Side-chain edits in a nanobody against a Solimonas heavy-metal-associated domain

The surface that the nanobody covers on this target, a heavy-metal-associated domain-containing protein from Solimonas, is formed by two helices and their adjoining loops. One loop and helix present an aspartate, a histidine, paired cysteines and arginines. The neighbouring helix ends in small residues that lead to a phenylalanine. All structures and binding effects described here are computed predictions, not measurements.

Target sequence: MSATDYRYHLPDLHCESCERAVRRRLAREPQVESVDVDLAGRQIVVHGRAPGLDAALRAALQSAGFQPQPGAPGDA

Starting nanobody: QVQLQESGGGLVQAGGSLRLSCAASGNLSSFYLMGWYRQAPGKEREFVAAIFGSGSTNYADSVKGRFTISRDNAKNTVYLQMNSLKPEDTAVYYCASILDDYWGQGTQVTVSS

The predicted pose of the binder on its target:
Amino acid sequence: MSATDYRYHLPDLHCESCERAVRRRLAREPQVESVDVDLAGRQIVVHGRAPGLDAALRAALQSAGFQPQPGAPGDA
Amino acid sequence: QVQLQESGGGLVQAGGSLRLSCAASGNLSSFYLMGWYRQAPGKEREFVAAIFGSGSTNYADSVKGRFTISRDNAKNTVYLQMNSLKPEDTAVYYCASILDDYWGQGTQVTVSS
């Protein structure tokens, strides 16, 4: 229930190797507590330790080669 | 079993152009997400550009409009066309198989003013 959950759609997230790459990159971010990945929906939820992380998280995902888009709650 | 061979680096005047190539061999799934990164002296390695097997591309803000990543799937080769080069682009450029976290040896690009 934290205002520190960040939801992203990753259109090219299609495989376990893609998931591992995302998790590996986000593990470098000290303000990231955990990551939930929905491969079928090509979405992730990043559980952060602080508000205001969106720009840093989008930059991190881009540096792993992905193009993050806003995630949609409840859609998959 | 991924092998990456970069080429095309060198010395170029500011405002000039270079084209880097990365020939890749190995499992085909390893080529789905390929990218270029760079590391300047005293700095951390930074993302430059990525290309997916679908043709989707992503660029760091610092190179958008100047650099173009492309791929030739028949040759398993990824290219980086670098135009309007600036001294700030001076770095060792690395080709990467991002999903396998595998890196080439790097090629030096030096942009003089």
């Amino acid at each position: 229930m934290s205002a520190t959950d960040y939801r992203y759609h990753l259109p090219d997230l299609h495989c376990e190797s893609c998931e591992r790459a995302v998790r590996r990159r986000l593990a470098r971010e000290p303000q990231v507590e955990s990551v939930d990945v929905d491969l079928a929906g090509r979405q992730i939820v990043v559980h952060g330790r602080a508000p205001g992380l969106d720009a840093a998280l989008r930059a991190a995902l881009q540096s792993a080669g992905f193009q993050p888009q806003p995630g949609a709650p409840g859609d998959a | 079993q991924v092998q990456l061979q970069e080429s095309g680096g060198g010395l170029v005047q500011a405002g000039g152009s270079l084209r880097l190539s990365c020939a890749a061999s190995g499992n085909l799934s390893s080529f789905y997400l390929m990218g270029w990164y760079r590391q300047a002296p005293g700095k951390e390695r930074e993302f430059v550009a990525a290309i997916f097997g679908s043709g989707s591309t992503n660029y760091a803000d610092s190179v958008k409009g100047r650099f173009t990543i492309s791929r030739d799937n028949a040759k398993n080769t990824v290219y980086l066309q670098m135009n309007s080069l600036k001294p700030e682009d001076t770095a060792v450029y690395y080709c990467a198989s991002i999903l396998d976290d595998y890196w080439g040896q790097g090629t030096q690009v030096t942009v003089s003013s």

Residues are numbered sequentially along each chain, not by an antibody scheme. At the start, the binder's CDR1 meets target H14 and F66, CDR2 lies across D12 and the stretch from Q62 to Q67, and CDR3 reaches S17, C18 and R24. Binder framework residues Y37 and F47 meet the helix end around target S63. Each trial edits the incumbent, the best design so far, and is judged against it.

Trial 1. After F52V/D101M, the binder is predicted to bind more loosely. In the incumbent, F52 of CDR2 rests against target D12, G65 and F66, while D101 of CDR3 lies against target R24. The variant cannot be placed reliably on the target. Valine offers less surface than a ring, and methionine removes a negative charge beside an arginine, so either edit could be responsible. Both are discarded.

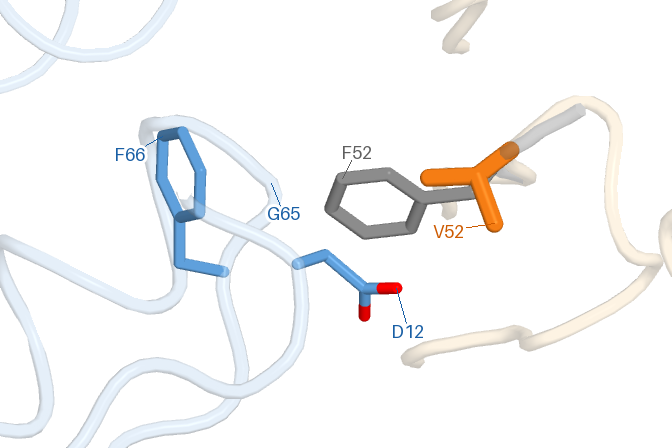
F52V, overlaid on the earlier design's pose beside target D12, G65 and F66, with the old side chain gray, the new one orange and target residues blue. Only one of the repeated predictions is pictured each time, with dashes for its possible hydrogen bonds; the description keeps to bonds found in a majority of the models.

Trial 2. Introducing S54H is predicted to raise binding to the target. The CDR2 serine only grazes target D12, whereas histidine lies against both D12 and H14 and hydrogen-bonds to each. Its ring can donate and accept hydrogen bonds, and appears to span a gap that serine leaves open. In CDR3, I98 also gains contact with target A64, and the L99 backbone bonds to target R24. The variant becomes the incumbent.

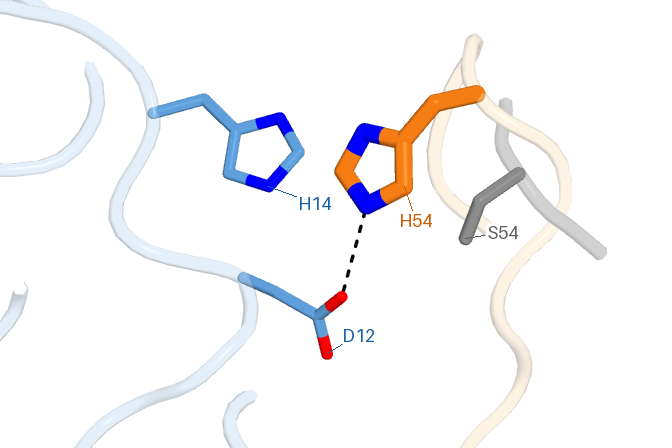
S54H beside target D12 and H14.

Trial 3. With F52K, the binder is expected to bind much less tightly. The ring that covers target D12, G65 and F66 gives way to a flexible, charged chain, and no dependable binding geometry emerges. Although lysine might seem a natural partner for D12, the result suggests that this site needs a flat, nonpolar surface more than a complementary charge. F52 stays.

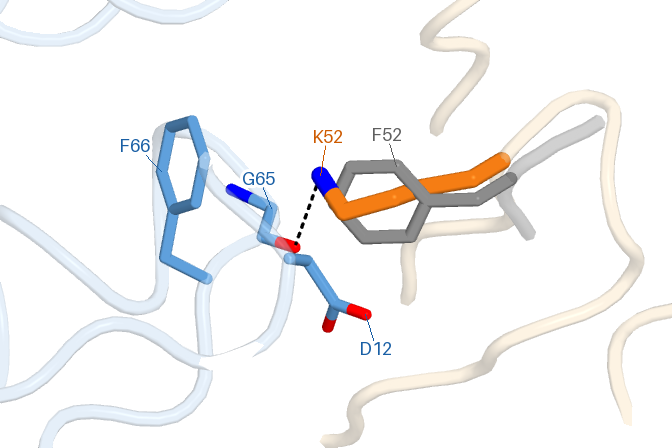
F52K beside target D12, G65 and F66.

Trial 4. After L33F/D101W, the binder is predicted to bind far more loosely. Both edits add aromatic bulk, one where L33 of CDR1 meets target F66 and the other where D101 meets target R24. The modelled complex is too uncertain to assign new contacts. Crowding is plausible at either site, as is a cost from the lost charge, and neither edit is kept.

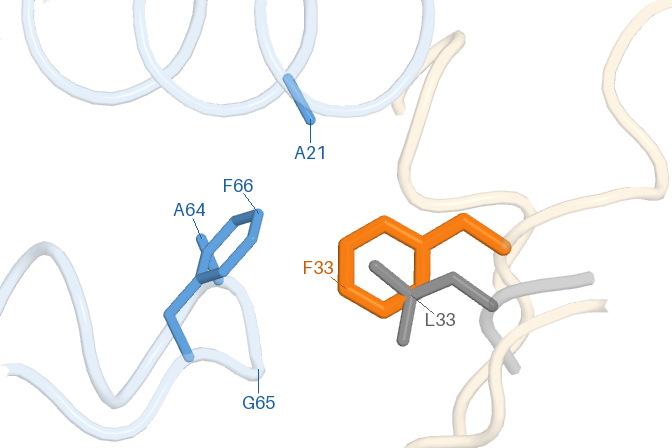
L33F beside target A21, A64, G65 and F66.

Trial 5. Introducing S56R is predicted to lower binding sharply. In the incumbent, S56 of CDR2 hydrogen-bonds to target D12, and with arginine the binder finds no convincing placement. Arginine can pair with a carboxylate, but it is probably too long for a spot that serine already reaches, with the binder's F52 and H54 close around the same aspartate. S56 is retained.

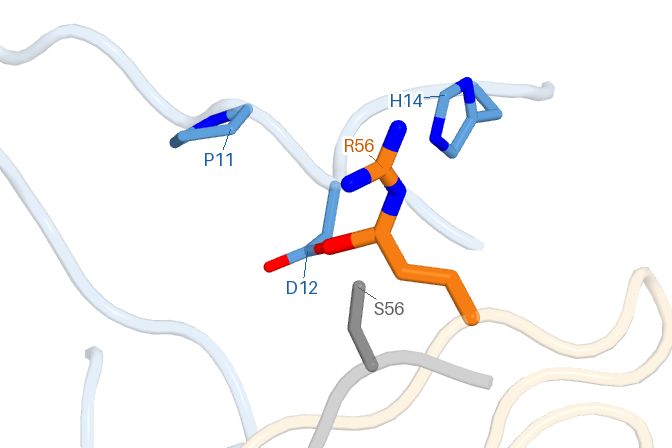
S56R beside target P11, D12 and H14.

Trial 6. With L99E, the binder is expected to bind more tightly. The CDR3 leucine touches target S17 and bonds through its backbone to R24. Glutamate keeps both interactions, adds a hydrogen bond to S17, contacts A21 and forms a salt bridge with R20, so it appears better suited to this polar, basic helix. Elsewhere, binder D100 also pairs with target R20, Y32 reaches target S17 and F52 reaches target C18, while F47 leaves target Q62. The edit is carried forward.

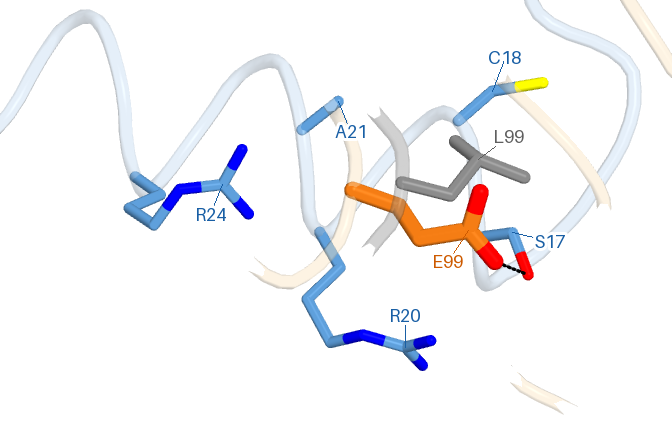
L99E beside target S17, C18, R20, A21 and R24.

Trial 7. After I98T, the modelled binding is far looser. I98 of CDR3 makes nonpolar contact with target A64, and threonine exchanges this for a hydrogen bond to the A64 backbone. The new bond seems a poor return, perhaps because a hydroxyl must shed water to form it and the smaller side chain covers less of the alanine. The incumbent stands.

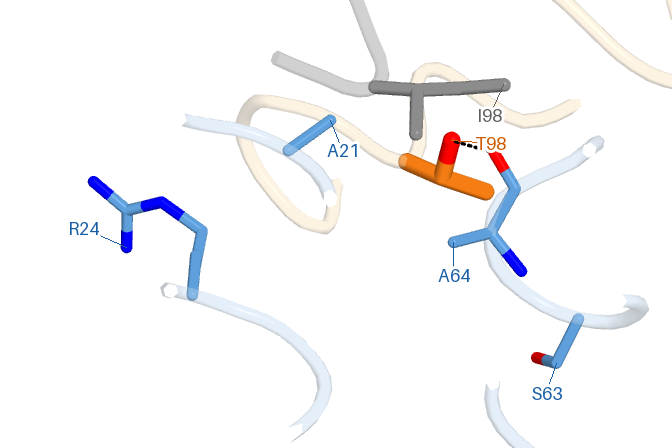
I98T beside target A21, R24, S63 and A64.

Trial 8. Introducing S29K/E99A is predicted to raise binding. In CDR1, S29 scarcely reaches target R20, whereas K29 hydrogen-bonds to target S17 through its own backbone. In CDR3, alanine gives up the glutamate's bonds to target S17 and R20 and its contact with A21, but still touches S17 and keeps the backbone bond to R24. The glutamate's salt bridge therefore seems dispensable in this setting, although the gain cannot be assigned to either edit. Both enter the incumbent.

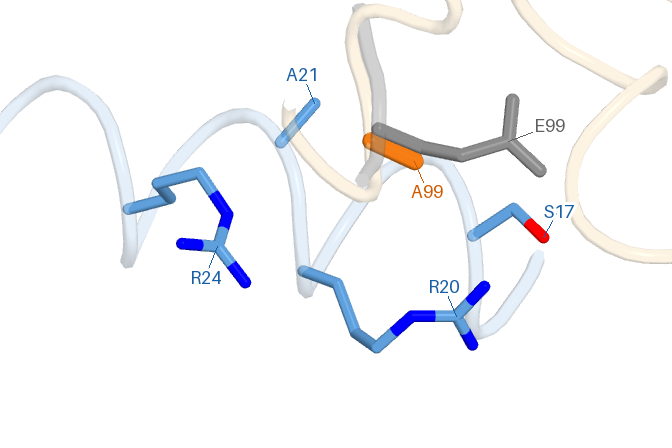
E99A beside target S17, R20, A21 and R24.

Trial 9. With F52H, the binder is expected to bind much less tightly. F52 now lies against target D12, C18, G65 and F66. Histidine still touches D12 and F66 and hydrogen-bonds to the G65 backbone, but it loses C18, as does the binder's Y32. A smaller, polar ring probably fills this largely nonpolar site less well, and the added bond does not compensate. The edit is dropped.

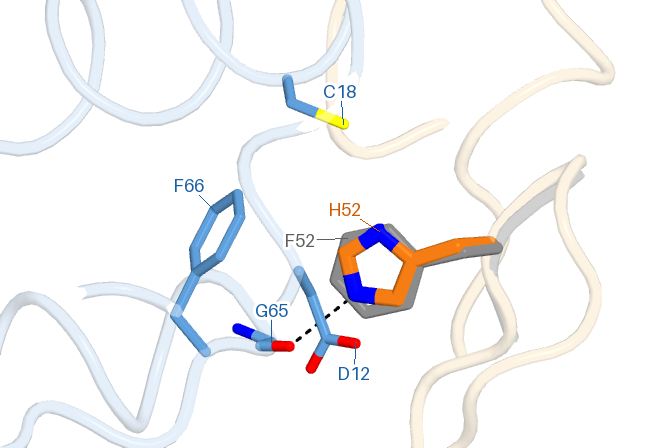
F52H beside target D12, C18, G65 and F66.

Trial 10. After F52Y, the binder is predicted to bind far more loosely. Tyrosine preserves the ring that meets target D12, C18, G65 and F66, yet the variant has no well-defined position on the target. Since the only addition is a hydroxyl, the site may lack either the room or a bonding partner for a polar group at the ring's tip. Phenylalanine remains.

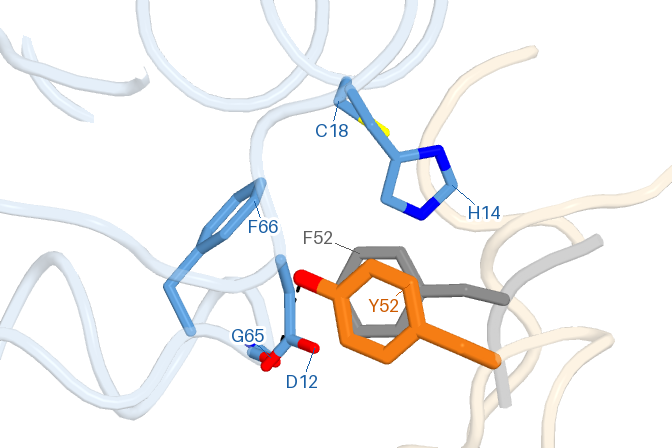
F52Y beside target D12, H14, C18, G65 and F66.

Trial 11. Introducing A99I is predicted to lower binding substantially. Like alanine, isoleucine touches target S17 and bonds through its backbone to R24, so the differences lie elsewhere. Binder Y32 loses target C15, F52 loses target C18 and D100 loses its salt bridge with target R20, while F47 regains target Q62. This resembles the arrangement with leucine, suggesting that a bulky hydrophobic residue here shifts how the binder sits. A99 is kept.

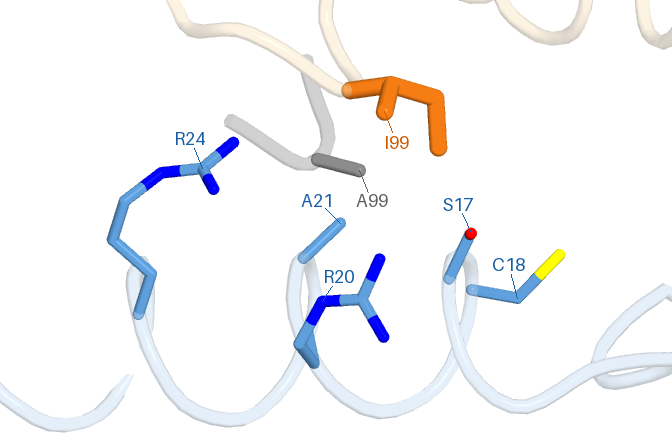
A99I beside target S17, C18, R20, A21 and R24.

Trial 12. With Y32F/D101G, the binder is expected to bind less tightly. Phenylalanine in CDR1 keeps the tyrosine's contacts with target C15, S17 and C18. Glycine all but abandons target R24, although the backbone of binder D100 gains a bond to it. The contacts point toward the missing aspartate, but a role for the tyrosine hydroxyl cannot be excluded. The incumbent is unchanged.

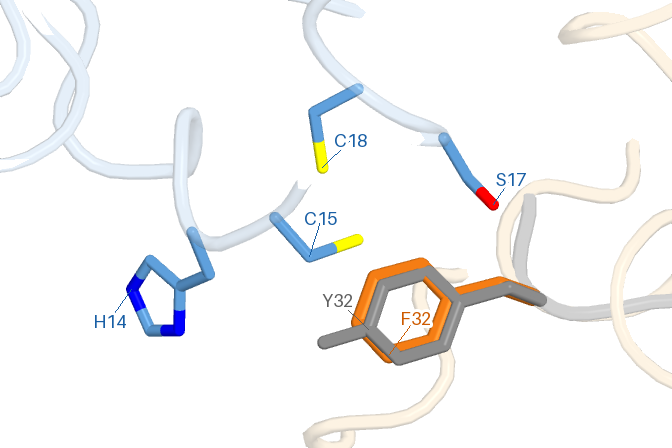
Y32F beside target H14, C15, S17 and C18.

Trial 13. After F52H/H54S, the computed binding is far looser. H52 again bonds to the backbone of target G65 and touches D12 and F66 while missing C18. S54 merely brushes target H14, forfeiting the histidine's bonds to D12 and H14. Each position has already fared worse with these residues in trials 2 and 9, so both probably contribute. Neither edit is adopted.

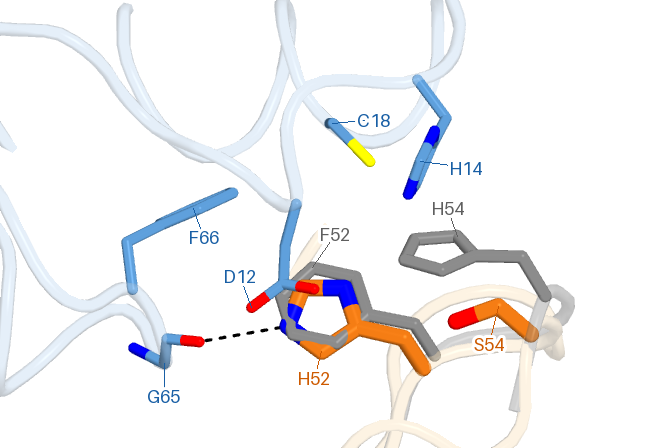
F52H/H54S beside target D12, H14, C18, G65 and F66.

Trial 14. Introducing I98H is predicted to lower binding greatly. Histidine loses the isoleucine's contact with target A64 and only skims A21 and R24, and a new contact between binder Y32 and target H14 does not offset this. Taken with the threonine result, this suggests that position 98 needs a nonpolar side chain shaped to reach A64. I98 stays.

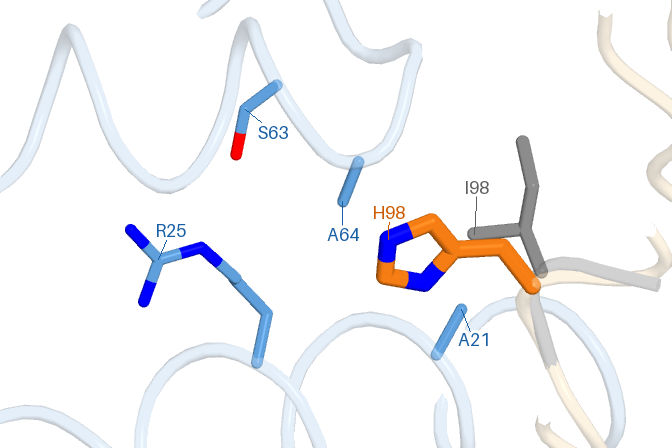
I98H beside target A21, R25, S63 and A64.

Trial 15. With F31L/N58S, the binder is expected to bind more tightly. Position 31 of CDR1 has no persistent target contact with either residue. In CDR2, serine keeps the asparagine's hydrogen bond to the backbone of target G65 and its contact with Q67, but loses the bond to D12. Close packing against G65 also disappears, both here and at binder A50. The contacts do not explain the gain, which may come from either edit. Both are carried forward.

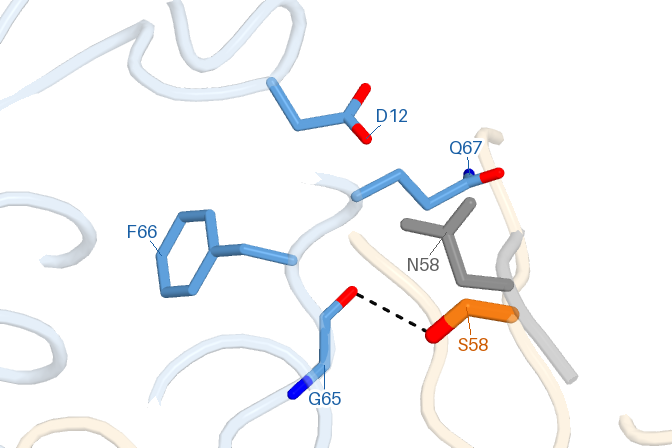
N58S beside target D12, G65, F66 and Q67.

Trial 16. After H54N/D101Q, the binder is predicted to bind far more loosely. The edits remove the ring that bonds to target D12 and H14 and the negative charge beside target R24, and the resulting complex cannot be modelled with any certainty. Amides can hydrogen-bond, but asparagine may lack the histidine's reach and glutamine the aspartate's electrostatic attraction. Their effects are not separable, and both are discarded.

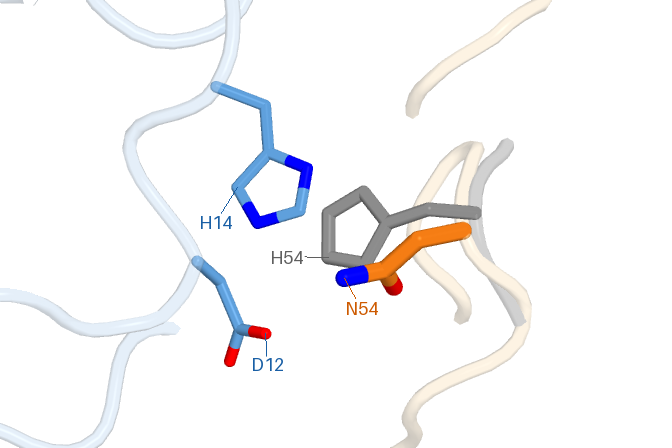
H54N, overlaid on the earlier design's pose beside target D12 and H14.

Trial 17. Introducing H54S/S58N is predicted to lower binding. N58 recovers its hydrogen bond to target D12, and it and binder A50 again lie against target G65. S54, however, makes only glancing contact with target H14 and loses both of the histidine's bonds. Trial 2 makes that loss a likely cause, though the return to asparagine may also contribute. The incumbent is retained.

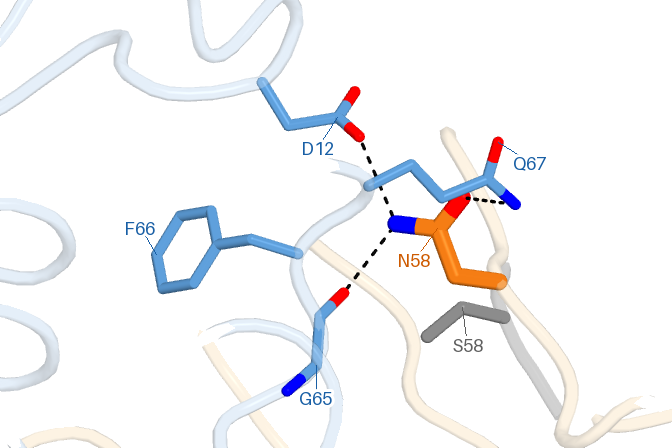
S58N beside target D12, G65, F66 and Q67.

The best design overall is that of trial 15, which differs from the start by S29K/F31L/S54H/N58S/L99A. It is predicted to bind far more tightly than the starting nanobody, and its interface is modelled with confidence.

Final nanobody: QVQLQESGGGLVQAGGSLRLSCAASGNLKSLYLMGWYRQAPGKEREFVAAIFGHGSTSYADSVKGRFTISRDNAKNTVYLQMNSLKPEDTAVYYCASIADDYWGQGTQVTVSS

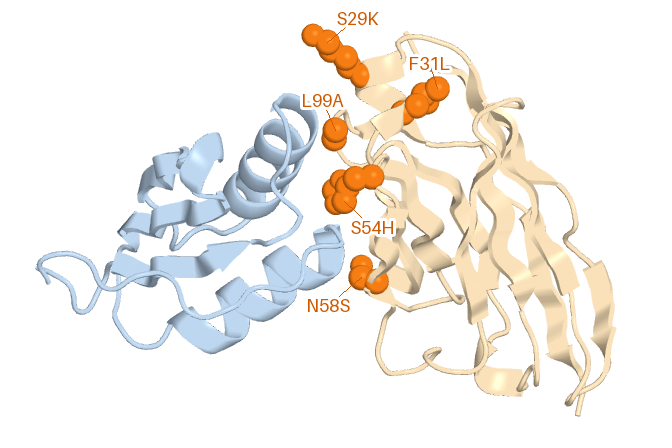
The whole final complex, with the target pale blue, the binder pale orange and side chains that differ from the start shown as orange spheres.

On this target, the predictions favor a nonpolar centre bordered by well-fitted polar groups. The centre calls for phenylalanine at binder position 52, against target D12, C18, G65 and F66, and isoleucine at 98, against target A64. Around target D12, they favor histidine at binder position 54, which also engages H14, and a small hydrogen-bonding serine at 56. Alanine or glutamate at binder position 99 suits the helix bearing target S17 and R20 better than a bulky hydrophobic residue does.

Support for the remaining positions is less direct. Binder K29, L31 and S58 arrive only in paired edits. Y32 over the target's cysteines, L33 against target F66 and D101 beside target R24 are likewise never replaced alone, though every variant that changes them is predicted to bind less well. Binder D100, paired with target R20, and Y37 and F47, near target S63, hold their contacts untested.

The predictions argue against polar or charged replacements at binder positions 52 and 98, even those that add a hydrogen bond, and against a long side chain at 56 or isoleucine at 99. They also suggest caution in shrinking H54 or removing the acidic residues that face the target's arginines.